Tuning a minibinder against a YlbF family regulator

The target is a YlbF family regulator from Methanomicrobia, possibly just one domain of it: MRFSKQEKNMKTMRAANIIEKDVILNMDETVAAEMEFYEQILKKFRSKYGDLTEFESKIANAELPEHPNWEKSIEYRNAYEELENLKRIKGVFDWILNSLTQQKHSSESAILQKPLRT

The starting design is an 83-residue minibinder: DELAELIDELSEEMGDDDEDVKEYYKKEIKDLVEEGNMNGDERKLFKLLFKFLIRHLPGRSIEEIVQLTIVIMQEVIEYDKNQ

Structure prediction before any mutation:
């Protein structure tokens, strides 16, 4: 099935209307909880091993034994990257929620305004 | 490259039973990447968002999740252009 650009845009807007604010709020809360989990993990890693990049450099420069430090550096790096990914997702959800709030205010102001063509 | 990886991952998540639907959304994603001039960070975000939504919206069809991801990424791309 092939759609024109105009039909694609209307189908896209319909899909966005299917995703309710409550779903986005739940997703935003879920991301925040996962972020806190990784923040605590990273706090423990930073306390024990110091800055991630410096820790990795010491291993690479043989200033620390490769075992077990290399394995720990992988765990540390993975947790860091997971948190950075979650921050990006959180930003998207926060932005969507802000946009929905602005749409809600517009709808309240234009309560007699006709909906977008469906 | 990153586009090929994205398409391969989406194909795995969509399964084999919906080949016509799968091809439709592969084309939609390819068009979004090309027409939106998506940079590498935006392509990575598309993949992250899609995988996150798949994991946390198990009651939604794959079609709904792909459509939602596309809608969100279209808005992100427009926002980035207007910064």
């Amino acid at each position: 099935m092939r759609f024109s650009k105009q039909e694609k845009n209307m189908k896209t807007m319909r899909a966005a209307n299917i995703i309710e604010k409550d779903v986005i709020l739940n997703m935003d809360e879920t991301v925040a909880a996962e972020m806190e989990f990784y923040e605590q993990i990273l706090k423990k890693f930073r306390s024990k091993y110091g800055d991630l990049t410096e820790f990795e450099s010491k291993i690479a420069n043989a200033e620390l034994p490769e075992h077990p430090n290399w394995e720990k550096s992988i765990e540390y790096r993975n947790a860091y990257e997971e948190l950075e990914n979650l921050k990006r997702i959180k930003g998207v959800f926060d932005w969507i929620l802000n946009s929905l709030t602005q749409q809600k205010h517009s709808s309240e102001s234009a309560i007699l305004q006709k909906p977008l063509r469906t | 490259d990153e586009l090929a990886e994205l398409i391969d991952e989406l194909s795995e998540e969509m399964g084999d039973d919906d080949e016509d639907v799968k091809e439709y959304y592969k084309k939609e994603i390819k068009d979004l990447v090309e027409e939106g001039n998506m940079n590498g960070d935006e392509r990575k975000l598309f993949k992250l968002l899609f995988k996150f939504l798949i994991r946390h919206l198990p009651g939604r069809s794959i079609e709904e999740i792909v459509q939602l991801t596309i809608v969100i990424m279209q808005e992100v791309i427009e926002y980035d252009k207007n910064q």

Nothing here is measured in a lab; the structures and the effects of mutations are all computed predictions.

The site is mostly helical and hydrophobic, and the binder covers it with helices 3 and 4. On helix 3, Phe52 nestles among target Met27, Thr30, Val31, Ile89 and Phe93, while Leu45, Leu48 and Leu49 lie along the target stretch from Asn85 to Phe93. Binder Arg55 forms a salt bridge with target Glu34, and binder His56 hydrogen bonds to the same residue. On helix 4, Ile72 meets target Ile96, while binder Glu75, Val76 and Tyr79 gather around target Trp95. Each round mutates the parent, meaning the best design so far.

In round 1, the Ile72→Thr/Glu75→Arg form is predicted to perform worse than the parent. The two helix 4 positions still touch target Ile96 and Trp95 respectively, though the binder shifts. Threonine puts a hydroxyl against a hydrophobic partner, and arginine reverses a charge. Either could be responsible, and neither is kept.

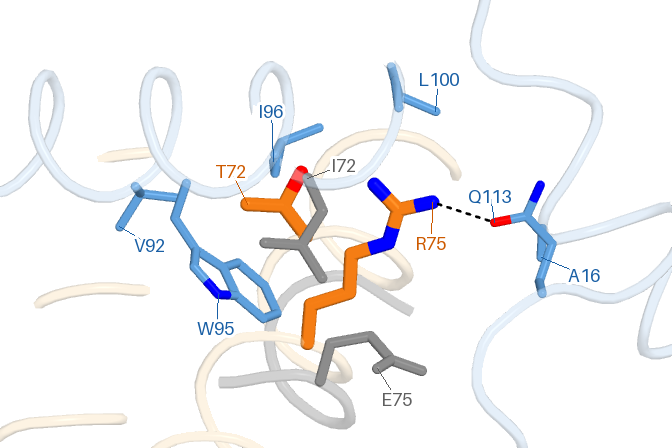
Ile72→Thr/Glu75→Arg near target Val92, Trp95 and Ile96, with old side chains gray, new ones orange and target residues blue. In every panel, a dashed line is a polar contact in that particular model; a bond that most other predictions lack is treated as absent in the text.

Round 2 makes Phe52→Gln/Gln67→Ala, and predicted affinity decreases. Of the phenylalanine's partners, glutamine retains only target Ile89. The binder moves, and its His56 loses the hydrogen bond to target Glu34. Position 67 on helix 4 has no consistent target contact in either form, so losing the ring is the likelier cause, although the pair does not isolate it.

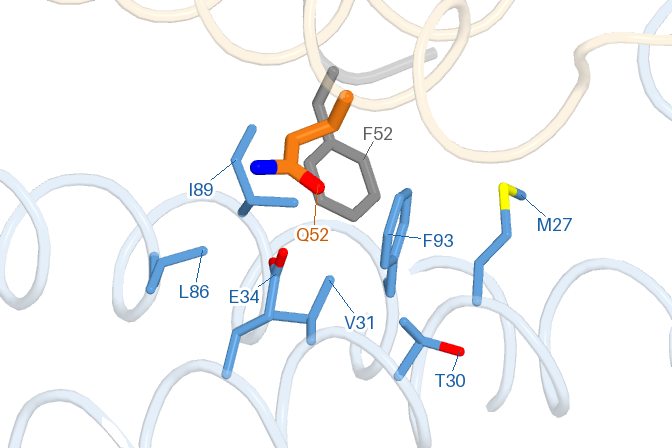
Phe52→Gln among target Met27, Val31, Glu34, Ile89 and Phe93.

Swapped into the parent in round 3, Tyr24→Asp leaves modelled binding about the same. The pose changes, but this helix 2 position engages the target with neither side chain, which probably explains why such different chemistry matters so little. A tie does not replace the parent.

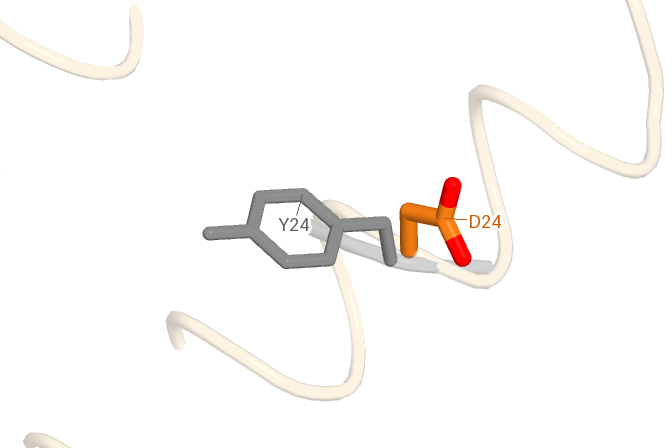
Tyr24→Asp, with the old binder overlaid on the new pose and no target residue close enough to show.

In round 4, the Glu35→Gln/Glu42→Gln form is predicted to perform on a par with the parent. Position 35 on helix 2 makes no lasting contact, and position 42 on helix 3 only grazes target Arg88, charged or not. Despite a shift in pose, these two negative charges appear to contribute little.

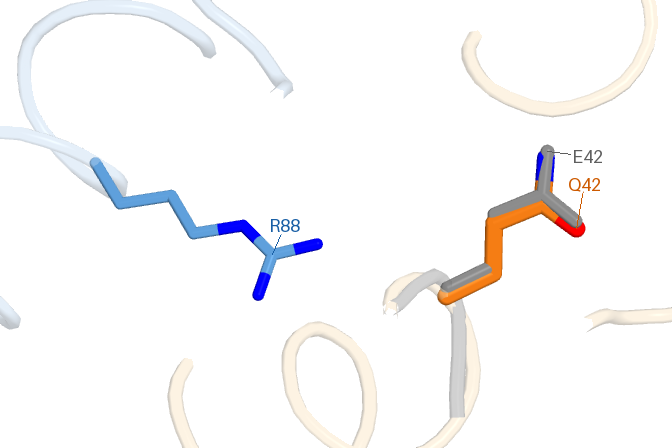
Glu42→Gln beside target Arg88, with the old binder overlaid on the new pose.

Following Phe52→Val in round 5, computed affinity drops sharply. Valine still touches target Met27 and Phe93 but no longer reaches Thr30, Val31 or Ile89. As the binder resettles, its His56 hydrogen bond moves from target Glu34 to Thr30, its Leu57 leaves target Met27, and its Leu68 picks up target Ala15. Hydrophobicity alone seems insufficient here: the pocket apparently needs a side chain large enough to span it.

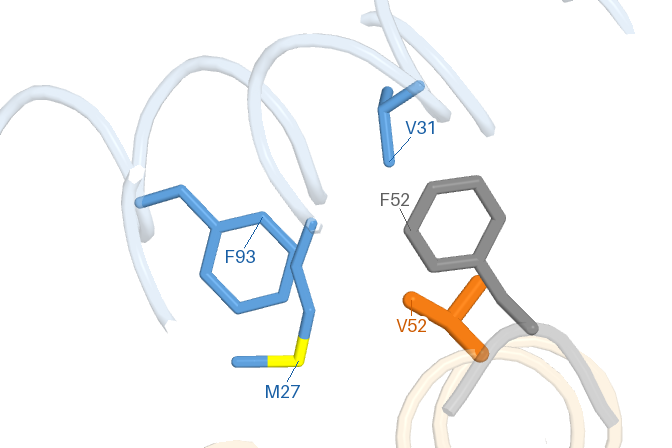
Phe52→Val with target Met27, Val31 and Phe93, the old binder overlaid on the new pose.

Round 6 introduces Leu45→Tyr, which severely impairs predicted binding. The helix 3 leucine rests against target Arg88 and Val92, whereas the tyrosine variant cannot be placed reliably on the target. A longer, rigid ring may simply not fit, but there are no trustworthy new contacts to confirm that.

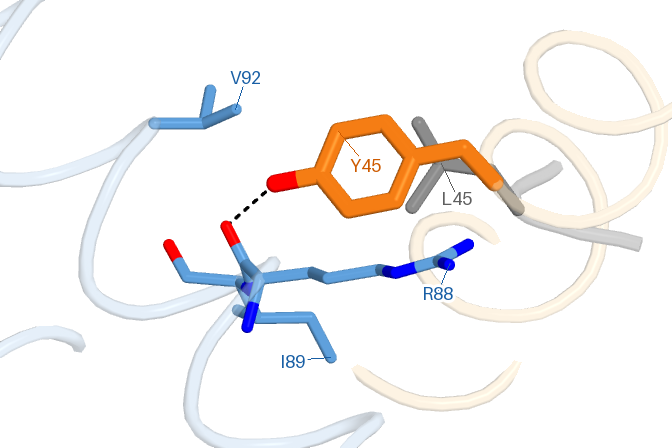
Leu45→Tyr near target Arg88, Ile89 and Val92.

In round 7, the Ile72→His form is predicted to fare far worse than the parent. Isoleucine lies against target Ile96; with histidine, the arrangement of the complex becomes uncertain. A flat, polar imidazole is plausibly a poor match for this aliphatic patch.

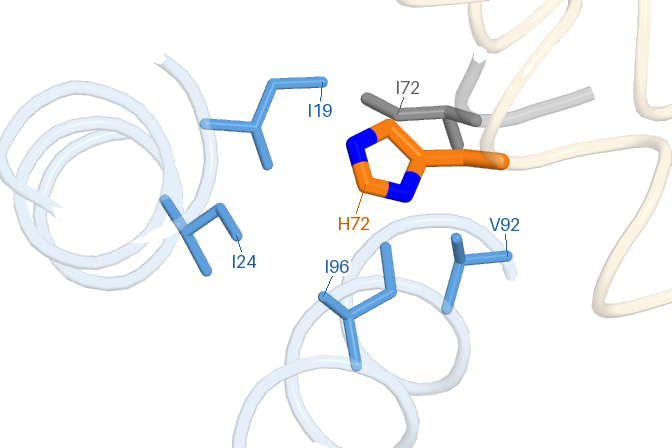
Ile72→His near target Ile19, Ile24, Val92 and Ile96.

With Ile72→Val in round 8, predicted affinity is maintained. Valine is one carbon smaller but preserves the contact with target Ile96. Set beside histidine, and less cleanly beside the similarly shaped threonine, this suggests that staying aliphatic matters more than that carbon. The parent keeps isoleucine.

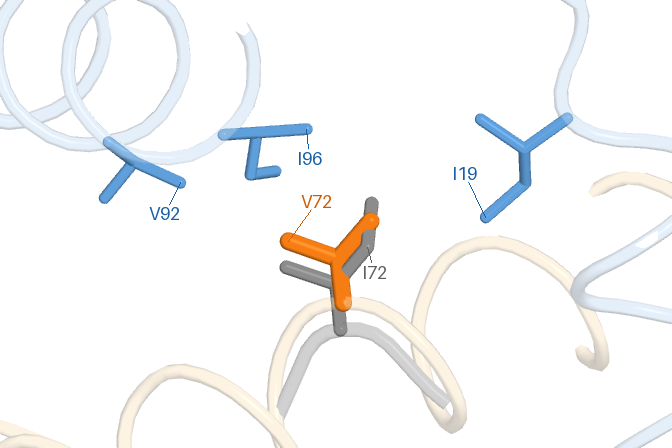
Ile72→Val near target Ile19, Val92 and Ile96.

Round 9 swaps in Leu57→Tyr, which does not appreciably alter computed binding. This residue, in the loop after helix 3, trades target Met27 for Val23. The loop seems to have room for a ring, but exchanging one hydrophobic contact for another brings no evident gain.

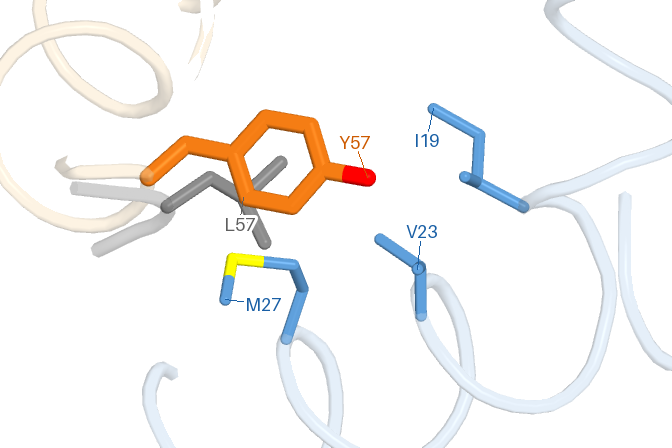
Leu57→Tyr near target Ile19, Val23 and Met27.

In round 10, the Phe52→Val/Glu64→Val form is predicted to perform much worse than the parent. No dependable pose emerges, so the new contacts are unknown. Binder Glu64 on helix 4 has no regular target partner in the parent, and round 5 shows that valine at 52 is enough for a large loss by itself.

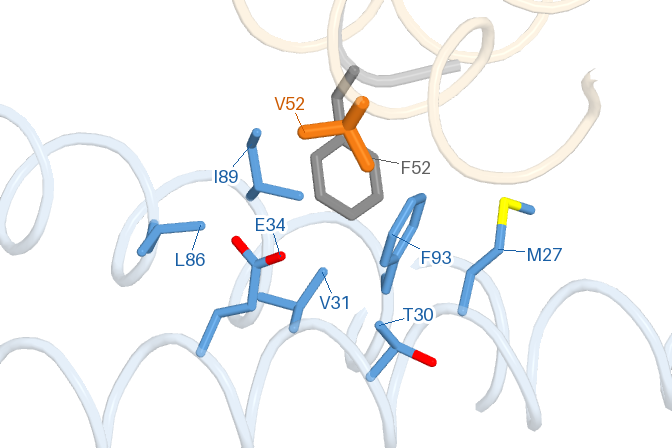
Phe52→Val among target Met27, Thr30, Val31, Ile89 and Phe93.

After Val76→Ile in round 11, modelled affinity holds level. The larger helix 4 side chain keeps target Trp95 and adds Val92, and in the adjusted pose binder Val71 gains target Ala15. The contacts do not explain why this extra packing earns nothing. The starting design remains the parent.

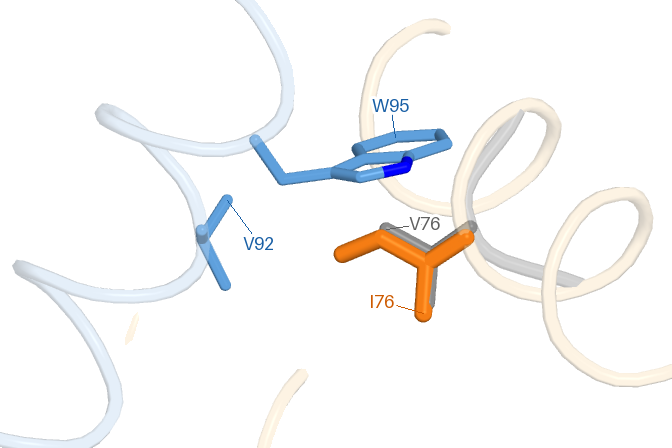
Val76→Ile with target Val92 and Trp95, the old binder overlaid on the new pose.

Round 12 brings in Ile77→Val/Tyr79→Arg, which boosts predicted binding. Both sit on helix 4. Position 77 has no stable target contact before or after, while arginine takes over the tyrosine's contact with target Trp95 and the pose shifts. Arginine can interact favorably with an indole ring through its positive charge, but the smaller residue at 77 could also change how the helix settles. The credit cannot be divided, and both mutations enter the new parent.

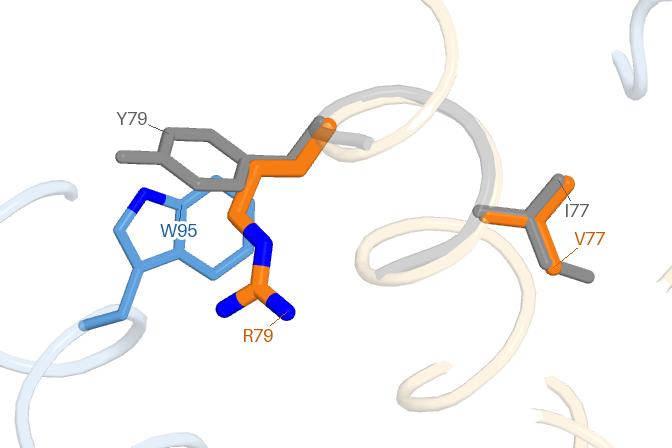
Ile77→Val/Tyr79→Arg with target Trp95, the old binder overlaid on the new pose.

In round 13, the Asp18→Tyr form is predicted to roughly match this new parent. The binder's loop aspartate forms a salt bridge with target Lys8, which tyrosine gives up without finding another partner. Meanwhile the binder repositions, and its Asp41 regains a backbone hydrogen bond to target Arg88 seen in the starting design. The loss and gain may offset each other. Asp18 stays.

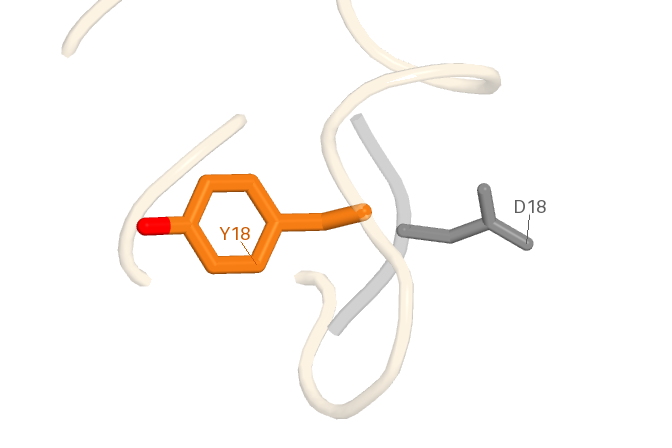
Asp18→Tyr, with the old binder overlaid on the new pose and no target residue near enough to draw.

Following Glu75→Tyr in round 14, expected affinity is essentially unchanged. Tyrosine keeps target Trp95 and also reaches Ile96, but the pose moves and binder Leu57 loses a contact it has with target Val23 in this parent. Accommodating the ring may cost as much as it gains, and the mutation is not kept.

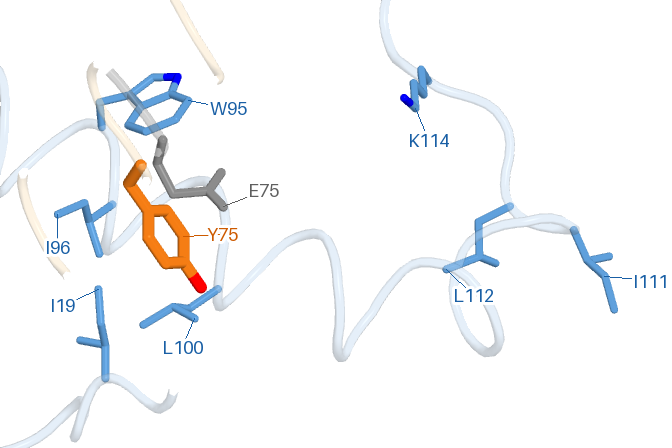
Glu75→Tyr near target Ile19, Trp95, Ile96 and Leu100.

Put into the parent in round 15, Asp17→Pro/Phe52→Arg greatly weakens predicted binding. In a shifted pose, Arg52 forms a salt bridge with target Glu34 and still touches Ile89, but the packing against target Met27, Thr30, Val31, Leu86 and Phe93 is gone. The salt bridge probably cannot repay that loss. Binder loop position 17 has no persistent target contact either way, though proline could have its own effect on the backbone.

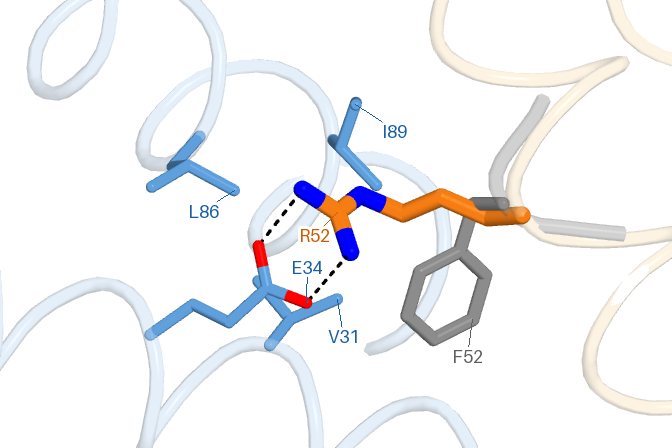
Phe52→Arg with target Val31, Glu34, Leu86 and Ile89, the old binder overlaid on the new pose.

In round 16, the Glu75→Leu form is predicted to outperform the parent. Leucine holds on to target Trp95 and adds Thr12 as the binder adjusts. Removing the charge is unlikely to be the whole story, since tyrosine does that too. A medium-sized aliphatic side chain may just fit this spot better. The mutation is kept.

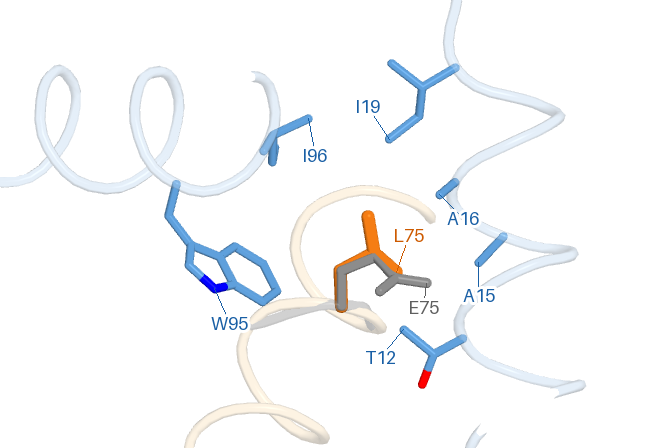
Glu75→Leu with target Thr12, Ala15, Ile19 and Trp95, the old binder overlaid on the new pose.

The best design overall carries Glu75→Leu/Ile77→Val/Tyr79→Arg, has a confidently modelled interface and is predicted to bind far better than the start: DELAELIDELSEEMGDDDEDVKEYYKKEIKDLVEEGNMNGDERKLFKLLFKFLIRHLPGRSIEEIVQLTIVIMQLVVERDKNQ

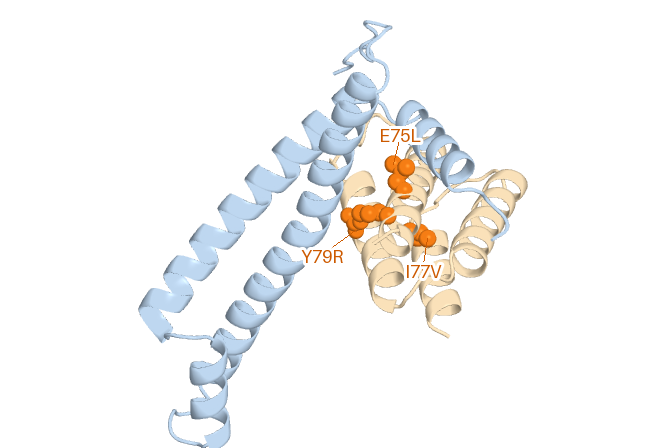
The final complex, with the target pale blue, the binder pale orange and binder Leu75, Val77 and Arg79 as orange spheres.

For this target, the predictions favor a large hydrophobic anchor at binder position 52, where every tested replacement of phenylalanine comes with a loss. They also favor leucine over tyrosine at 45, and isoleucine or valine at 72 against target Ile96. Binder Leu48, Leu49, Arg55 and His56 support the modelled interface, the last two by pairing with target Glu34, though none is tested by mutation.

The predicted gains come on helix 4 around target Trp95: leucine at 75, and arginine at 79 together with valine at 77. Binder positions 57 and 76 tolerate the larger residues tried, and the changes at 18, 24, 35 and 42 make little difference. What the predictions disfavor is a small or polar residue at 52, a bulky ring at 45 and polarity at 72.